# Side-chain changes at a nanobody interface with a DUF2285 domain

The site on this DUF2285 domain-containing protein from Alphaproteobacteria posed a mixed chemical problem. Its largely helical surface set acidic and basic side chains among histidines, leucines, alanines and glycines, so a binder had to cover nonpolar patches without stranding the polar groups beside them. All structures and binding effects described here were computed, and experiments might show otherwise.

Target sequence: MTDYDRQHLKLYARLLDAEADDAPLADIVKILFGIDADAEPERAHKLHAGHLGRAHWMAENGYRNLIAG

Starting nanobody (VHH), 125 residues: QVQLQESGGGLVQAGGSLRLSCAASGRTFGTVAMGWFRQAPGKEREFVATIFLRGRRTYYTDSVKGRFTISRDNAKNTVYLQMNSLKPDDTAVYYCAAIPLNPDSDDEDFGDQYWGQGTQVTVSS

The predicted pose of the binder on its target:
Amino acid sequence: MTDYDRQHLKLYARLLDAEADDAPLADIVKILFGIDADAEPERAHKLHAGHLGRAHWMAENGYRNLIAG
Amino acid sequence: QVQLQESGGGLVQAGGSLRLSCAASGRTFGTVAMGWFRQAPGKEREFVATIFLRGRRTYYTDSVKGRFTISRDNAKNTVYLQMNSLKPDDTAVYYCAAIPLNPDSDDEDFGDQYWGQGTQVTVSS
């Protein structure tokens, strides 16, 4: 777990909640990253997939209670 | 390093089906997500579908929901895009993309996104 992770635990929790709620990708990236997925589709996908993938990794590697929230 | 090779493109009549494949090799630290983008002539590359490799959650752009299905075969390190009910508007070069996880990354870039070279899909009326 890095210092970036410690500063973004709330973001990771919100990404996991949005995934559990089946929220549309465009809504997720607009609300959490301030990105219009139609205008910046590659950046939106990279940020969403990178951060959500990080959140899952942390949940599976002993950090679940820090991001379950 | 991840190398991506797409296959399965071709010419198909409207209403037809194609299945694209993306084989990943050389993977380090694991890939967290793989997906498909497409680029029609004169347009920007647009998101089509993604699959997370842990948990198997999928995401689709609205124009392909119900028609396209992304899936994976972990044993072969391969992701598929099953494309049904194809329309002329689906004509594009389709690119496979992979998002790696760097466990030591200390910023919002958790590693560069990797791209295949693309496969042409042409849907005739």
């Amino acid at each position: 777990m890095t210092d970036y992770d410690r500063q973004h635990l709330k973001l990771y929790a919100r990404l996991l909640d949005a995934e559990a709620d089946d929220a549309p990708l465009a809504d997720i990236v607009k609300i959490l990253f301030g990105i219009d997925a139609d205008a910046e589709p590659e950046r939106a996908h990279k940020l969403h997939a990178g951060h959500l993938g990080r959140a899952h990794w942390m949940a599976e590697n002993g950090y679940r209670n820090l991001i379950a929230g | 390093q991840v190398q991506l090779q797409e296959s399965g493109g071709g010419l198909v009549q409207a209403g037809g089906s194609l299945r694209l494949s993306c084989a990943a090799s050389g993977r380090t630290f694991g890939t967290v997500a793989m997906g498909w983008f497409r680029q029609a002539p004169g347009k920007e590359r647009e998101f089509v579908a993604t699959i997370f490799l842990r948990g198997r959650r999928t995401y689709y752009t609205d124009s392909v929901k119900g028609r396209f299905t992304i899936s994976r075969d972990n044993a072969k390190n391969t992701v598929y895009l099953q494309m049904n009910s194809l329309k002329p508007d689906d004509t594009a070069v389709y690119y496979c993309a992979a998002i790696p996880l760097n466990p030591d990354s200390d910023d919002e870039d958790f590693g560069d996104q990797y791209w295949g070279q693309g496969t042409q899909v042409t849907v005739s009326s």

Residues were numbered sequentially along each chain, without an antibody numbering scheme. In the starting model, binder framework residues lay against target L25, E42 and H45. CDR2 reached from target E19 and D22 across to E60, while CDR3 covered target T2, Y4 and the helix from H45 to W57. Each step altered the parent sequence, meaning the best design up to that point.

## G to N at position 55

After G to N at position 55 in CDR2, the binder was predicted to bind tighter. The glycine had made no lasting target contact, whereas the asparagine hydrogen-bonded to target E19 and H56. Binder F52 and R54 also came to rest against target H56. An amide can both donate and accept hydrogen bonds, which probably suited this polar pair. The change was carried forward.

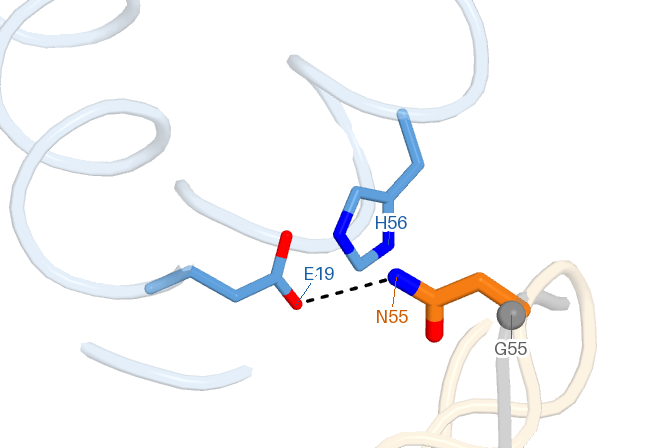
G to N at position 55 beside target E19 and H56, with the old side chain in gray, the new one in orange and target residues in blue. Here and below, any dashes link polar atoms that lie close in one sampled model; only those that persist from model to model count as bonds in the text.

## Y to S at position 59

The predicted affinity of the variant with Y to S at position 59 came out far behind the parent sequence. The CDR2 tyrosine had lain against target H48 and L52. With serine, the model could not place the binder reliably, so new contacts could not be assessed. Loss of the ring's broad packing surface was a plausible cause, and tyrosine stayed.

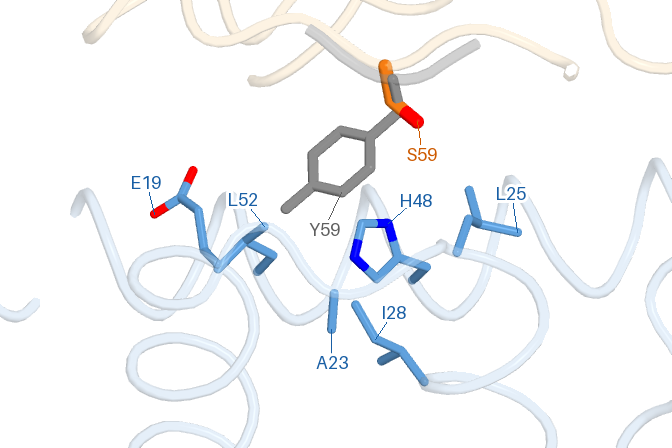
Y to S at position 59, with target L25, H48 and L52.

## R to K at position 57

With R to K at position 57 in CDR2, the binder seemed in the model to bind about as strongly as the parent sequence. Arginine had leaned on target E19, hydrogen-bonded to its backbone and formed a salt bridge with target D22. Lysine kept only the packing, but its positive charge may have sufficed near these acids. The change was not adopted.

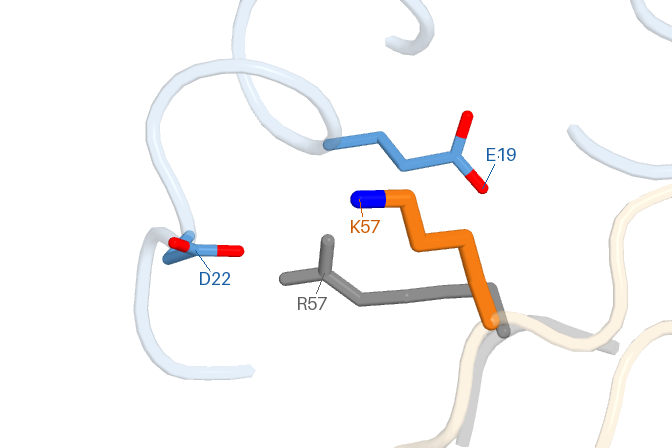
R to K at position 57, with target E19 and D22.

## V to I at position 32

Weaker binding was computed for V to I at position 32 in CDR1. Valine had touched target G53, and isoleucine reached G50 as well. However, binder R54 lost contact with target H56 and W57, and binder I99 with target A49. The longer branched side chain may have shifted how the neighboring loops sat on the helix. Valine was retained.

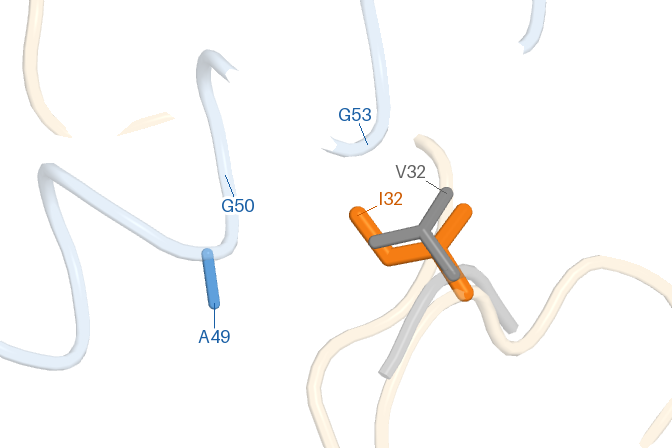
V to I at position 32, with target A49, G50 and G53.

## R to L at position 57

Per the model, R to L at position 57 moved binding sharply downward. Leucine still touched target E19 but lacked the hydrogen bond to its backbone and the salt bridge to target D22. Farther away, binder R54 left target W57, and binder N102 and D106 lost hydrogen bonds to target R54 and Y4, respectively. Lysine had given up the same local bonds without penalty, which suggested that positive charge mattered more than those particular bonds. Arginine remained.

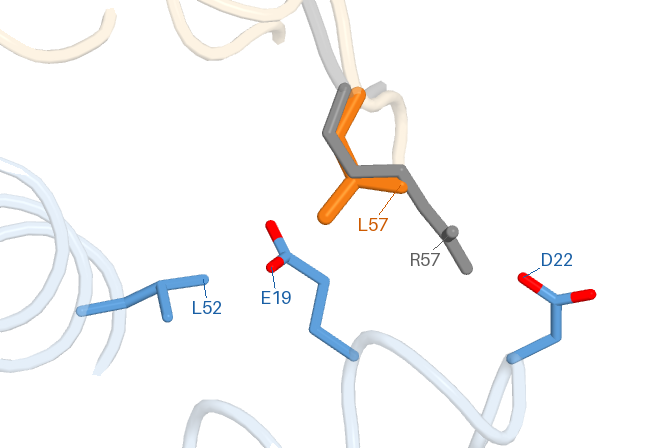
R to L at position 57, with target E19, D22 and L52.

## S to P at position 105

S to P at position 105 in CDR3 pushed predicted binding strongly upward. The serine backbone had hydrogen-bonded to target T2, whereas proline nestled against target T2, Y4 and R54. Hydrogen bonds from binder P103 to target R54 and from binder D106 to target Y4 disappeared, as did the contact of binder E108 with that tyrosine. Proline's nonpolar ring and restricted backbone probably outweighed these losses. The variant became the parent sequence.

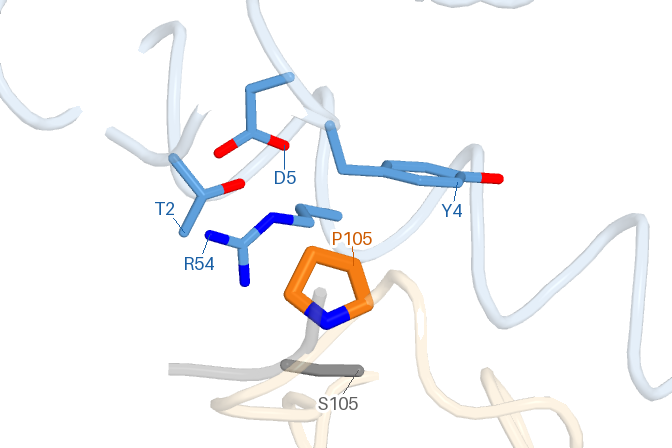
S to P at position 105, with target T2, Y4, D5 and R54.

## N to H at position 55 and F to D at position 110

After N to H at position 55 and F to D at position 110, the binder was expected to bind more loosely. Histidine preserved the hydrogen bonds to target E19 and H56, although binder F52 and R54 withdrew from that H56. In CDR3, phenylalanine had covered target G50, H51 and R54, while aspartate found no stable partner. Binder P105 moved onto target G50 and H51. Losing the nonpolar cover may have been costly, but the changes were not tested separately. Neither was kept.

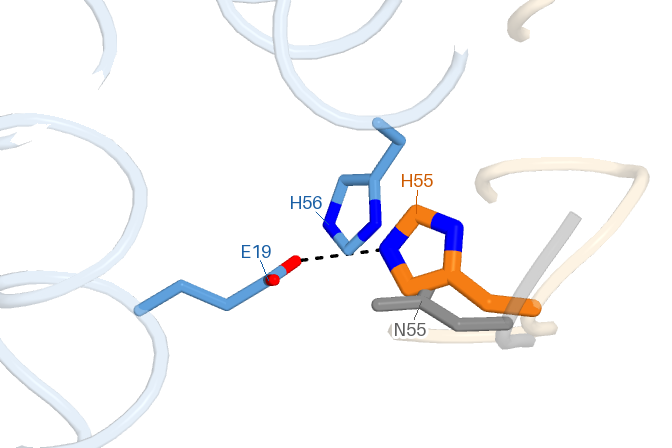
N to H at position 55, with target E19 and H56.

## N to L at position 102

The modelled affinity for N to L at position 102 in CDR3 fell behind the parent sequence. The asparagine's backbone had hydrogen-bonded to target R54, which the leucine only grazed. Since leucine has the same backbone groups, the effect was presumably indirect, perhaps through loop shape. Asparagine was retained.

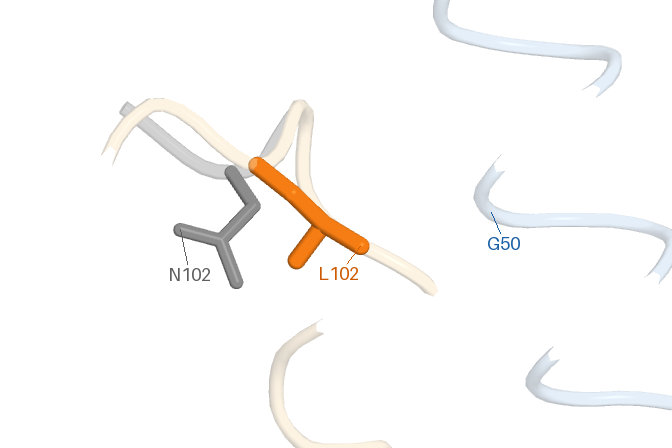
N to L at position 102, with target G50.

## P to T at position 105

The variant with P to T at position 105 appeared in the model to bind less strongly than the parent sequence. Threonine kept the contact with target Y4 but not those with T2 and R54, and a salt bridge from binder D109 to target K46 did not compensate. Like serine, threonine lacks the ring that probably shaped and filled this turn. Proline stayed.

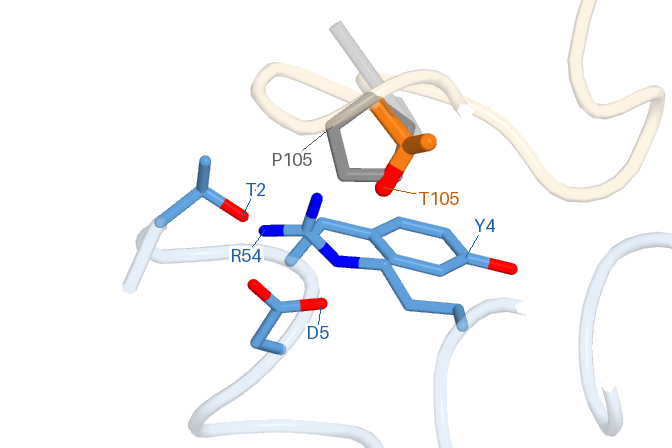
P to T at position 105, with target T2, Y4, D5 and R54.

## F to Q at position 52 and Y to F at position 59

Weaker binding was computed for F to Q at position 52 combined with Y to F at position 59, both in CDR2. Binder F52 had spanned target H48, A49, L52, G53 and H56. Glutamine packed only against L52 and hydrogen-bonded to the backbone of A49 and G53. Binder F59 preserved the tyrosine's contacts with target L25, H48 and L52, while binder N102 and P105 lost their hold on target R54. Either burying a polar amide or removing the hydroxyl could have contributed. The pair was discarded.

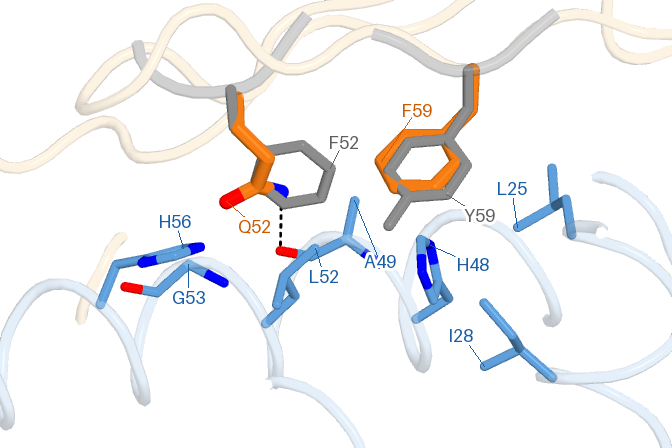
F to Q at position 52 and Y to F at position 59, with target L25, H48, A49, L52 and G53.

## Y to H at position 59

According to the model, Y to H at position 59 lowered binding greatly. Histidine only brushed target H48, giving up the tyrosine's packing with L25, H48 and L52. Contacts in CDR3 also shifted, with binder P103 replacing N102 and P105 at target R54. Together with the serine result, this suggested that the leucine-lined patch needed a larger, more hydrophobic ring. Tyrosine remained.

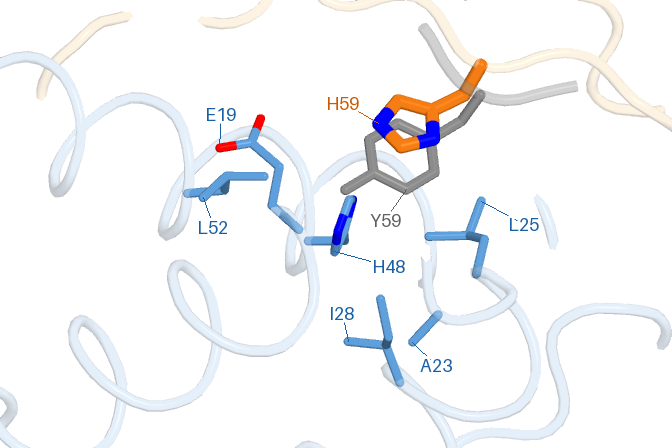
Y to H at position 59, with target L25, H48 and L52.

## F to I at position 52 and I to V at position 99

F to I at position 52, together with I to V at position 99 in CDR3, pushed predicted binding upward. Both side chains touched less of the target: binder I52 kept only L52, and binder V99 kept A49 but left H45. The hydrogen bond from binder N55 to target H56 also went. Meanwhile, the backbones of binder P103, P105 and D109 gained hydrogen bonds to target R54, T2 and K46, respectively. Smaller nonpolar residues may have let CDR3 settle more closely, though neither change could be credited alone. Both were carried forward.

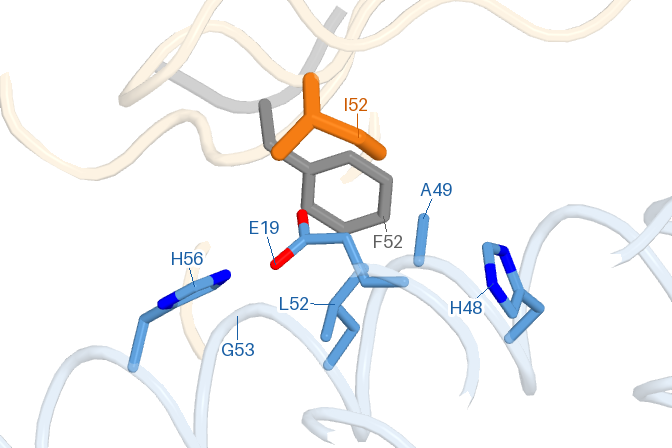
F to I at position 52, with target H48, A49, L52, G53 and H56.

## V to L at position 32 and P to E at position 103

After V to L at position 32 and P to E at position 103, the binder was predicted to bind as before. Leucine extended the valine's contact with target G53 to G50 and R54. In CDR3, glutamate lost the proline's backbone hydrogen bond to target R54 and lay only loosely near it and T2. Binder A33 and I52 replaced V99 at target A49. The effects may have cancelled, or both may have been small. The parent sequence was kept.

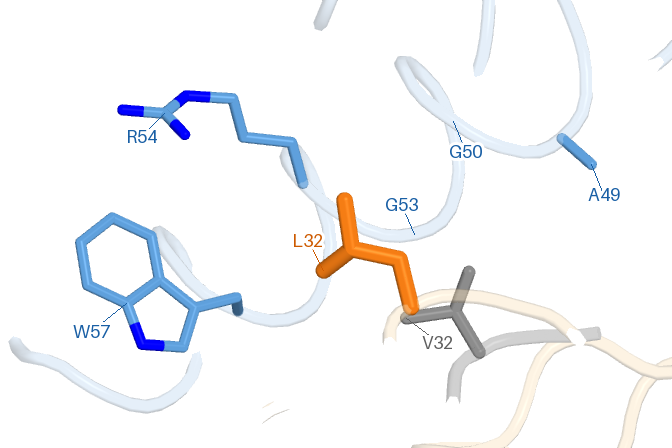
V to L at position 32, with target G50, G53 and R54.

## D to T at position 106

The predicted affinity for D to T at position 106 in CDR3 came out even with the parent sequence. Both residues made only marginal contact with target Y4, so the charge here probably contributed little. The change was not adopted.

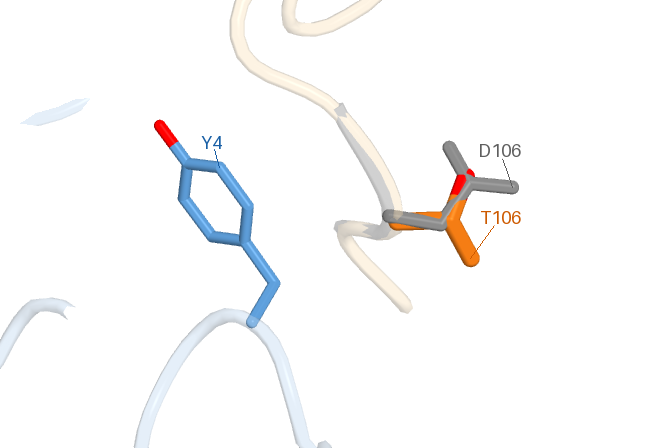
D to T at position 106, with target Y4.

## F to I at position 110

With F to I at position 110, modelled binding seemed about as strong as that of the parent sequence. Isoleucine still covered target Y4, G50 and H51, though not R54. Backbone hydrogen bonds from binder P103, P105 and D109 were lost, while binder V32 and L101 gained contact with target A49 and G53, respectively. Nonpolar bulk thus appeared sufficient without an aromatic ring. Phenylalanine stayed.

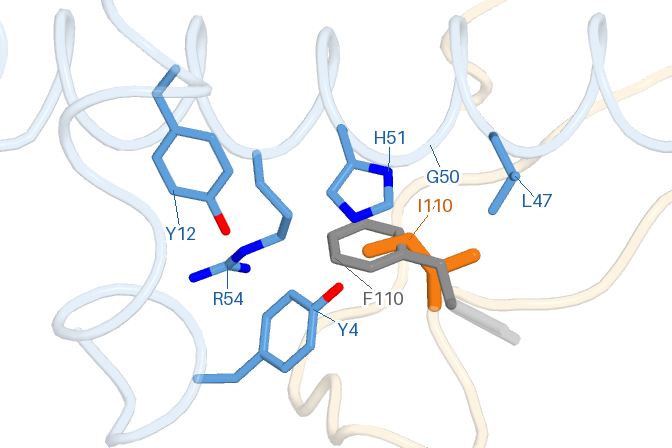
F to I at position 110, with target Y4, G50, H51 and R54.

## N to A at position 55 and P to S at position 105

Weaker binding was computed for N to A at position 55 with P to S at position 105. Alanine touched target H56 but could not hydrogen-bond to E19. Serine scarcely reached target Y4 and lost the proline's contacts with T2 and R54, and binder N102 and P103 also released that arginine. Each change removed a residue favored earlier, so both plausibly contributed. Neither was kept.

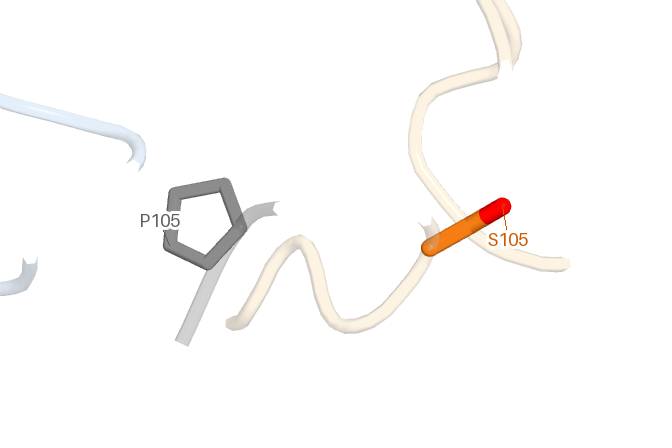
P to S at position 105, with the old binder laid onto the new pose and no target residue close enough to be drawn.

## The resulting design and what the site favored

The best design carried G to N at position 55, S to P at position 105, F to I at position 52 and I to V at position 99. It was predicted to bind far more tightly than the starting nanobody, with a confidently modelled interface.

Final sequence: QVQLQESGGGLVQAGGSLRLSCAASGRTFGTVAMGWFRQAPGKEREFVATIILRNRRTYYTDSVKGRFTISRDNAKNTVYLQMNSLKPDDTAVYYCAAVPLNPDPDDEDFGDQYWGQGTQVTVSS

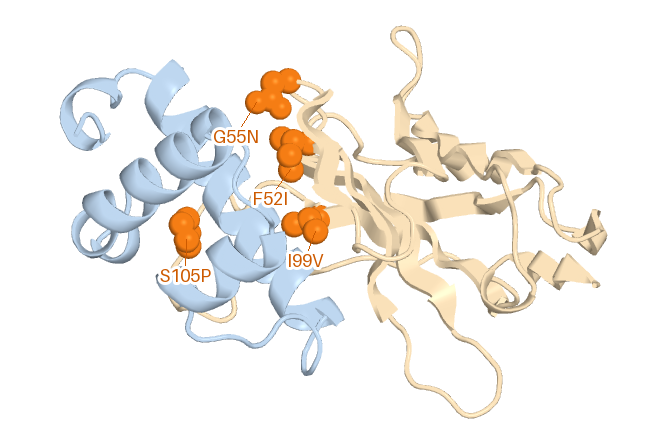
The whole final complex, with the target in pale blue, the binder in pale orange and side chains that differ from the start as orange spheres.

The predictions favored tyrosine at binder position 59 against target L25 and H48, and a positive side chain at 57 near target E19 and D22. They also favored asparagine at 55 beside target E19, proline at 105 against target Y4 and R54, and asparagine at 102. Along the central helix, the preferred binder residues were modest in size and nonpolar: valine at 32 and, as a pair, isoleucine at 52 with valine at 99. Position 110 accepted phenylalanine or isoleucine, and 106 accepted aspartate or threonine. The framework contacts around target E42 and H45, and the salt bridge from binder R54 to target E60, were present in both the starting and final models but were never tested by substitution.

The predictions argued most strongly against serine or histidine at binder position 59 and leucine at 57. They also disfavored isoleucine at 32, leucine at 102 and small hydroxyl-bearing residues at 105. Polar residues at 52 and 110 were suspect, though seen only in paired changes. Added contact did not reliably improve predicted binding, so each side chain was best judged together with its effect on the neighboring loops.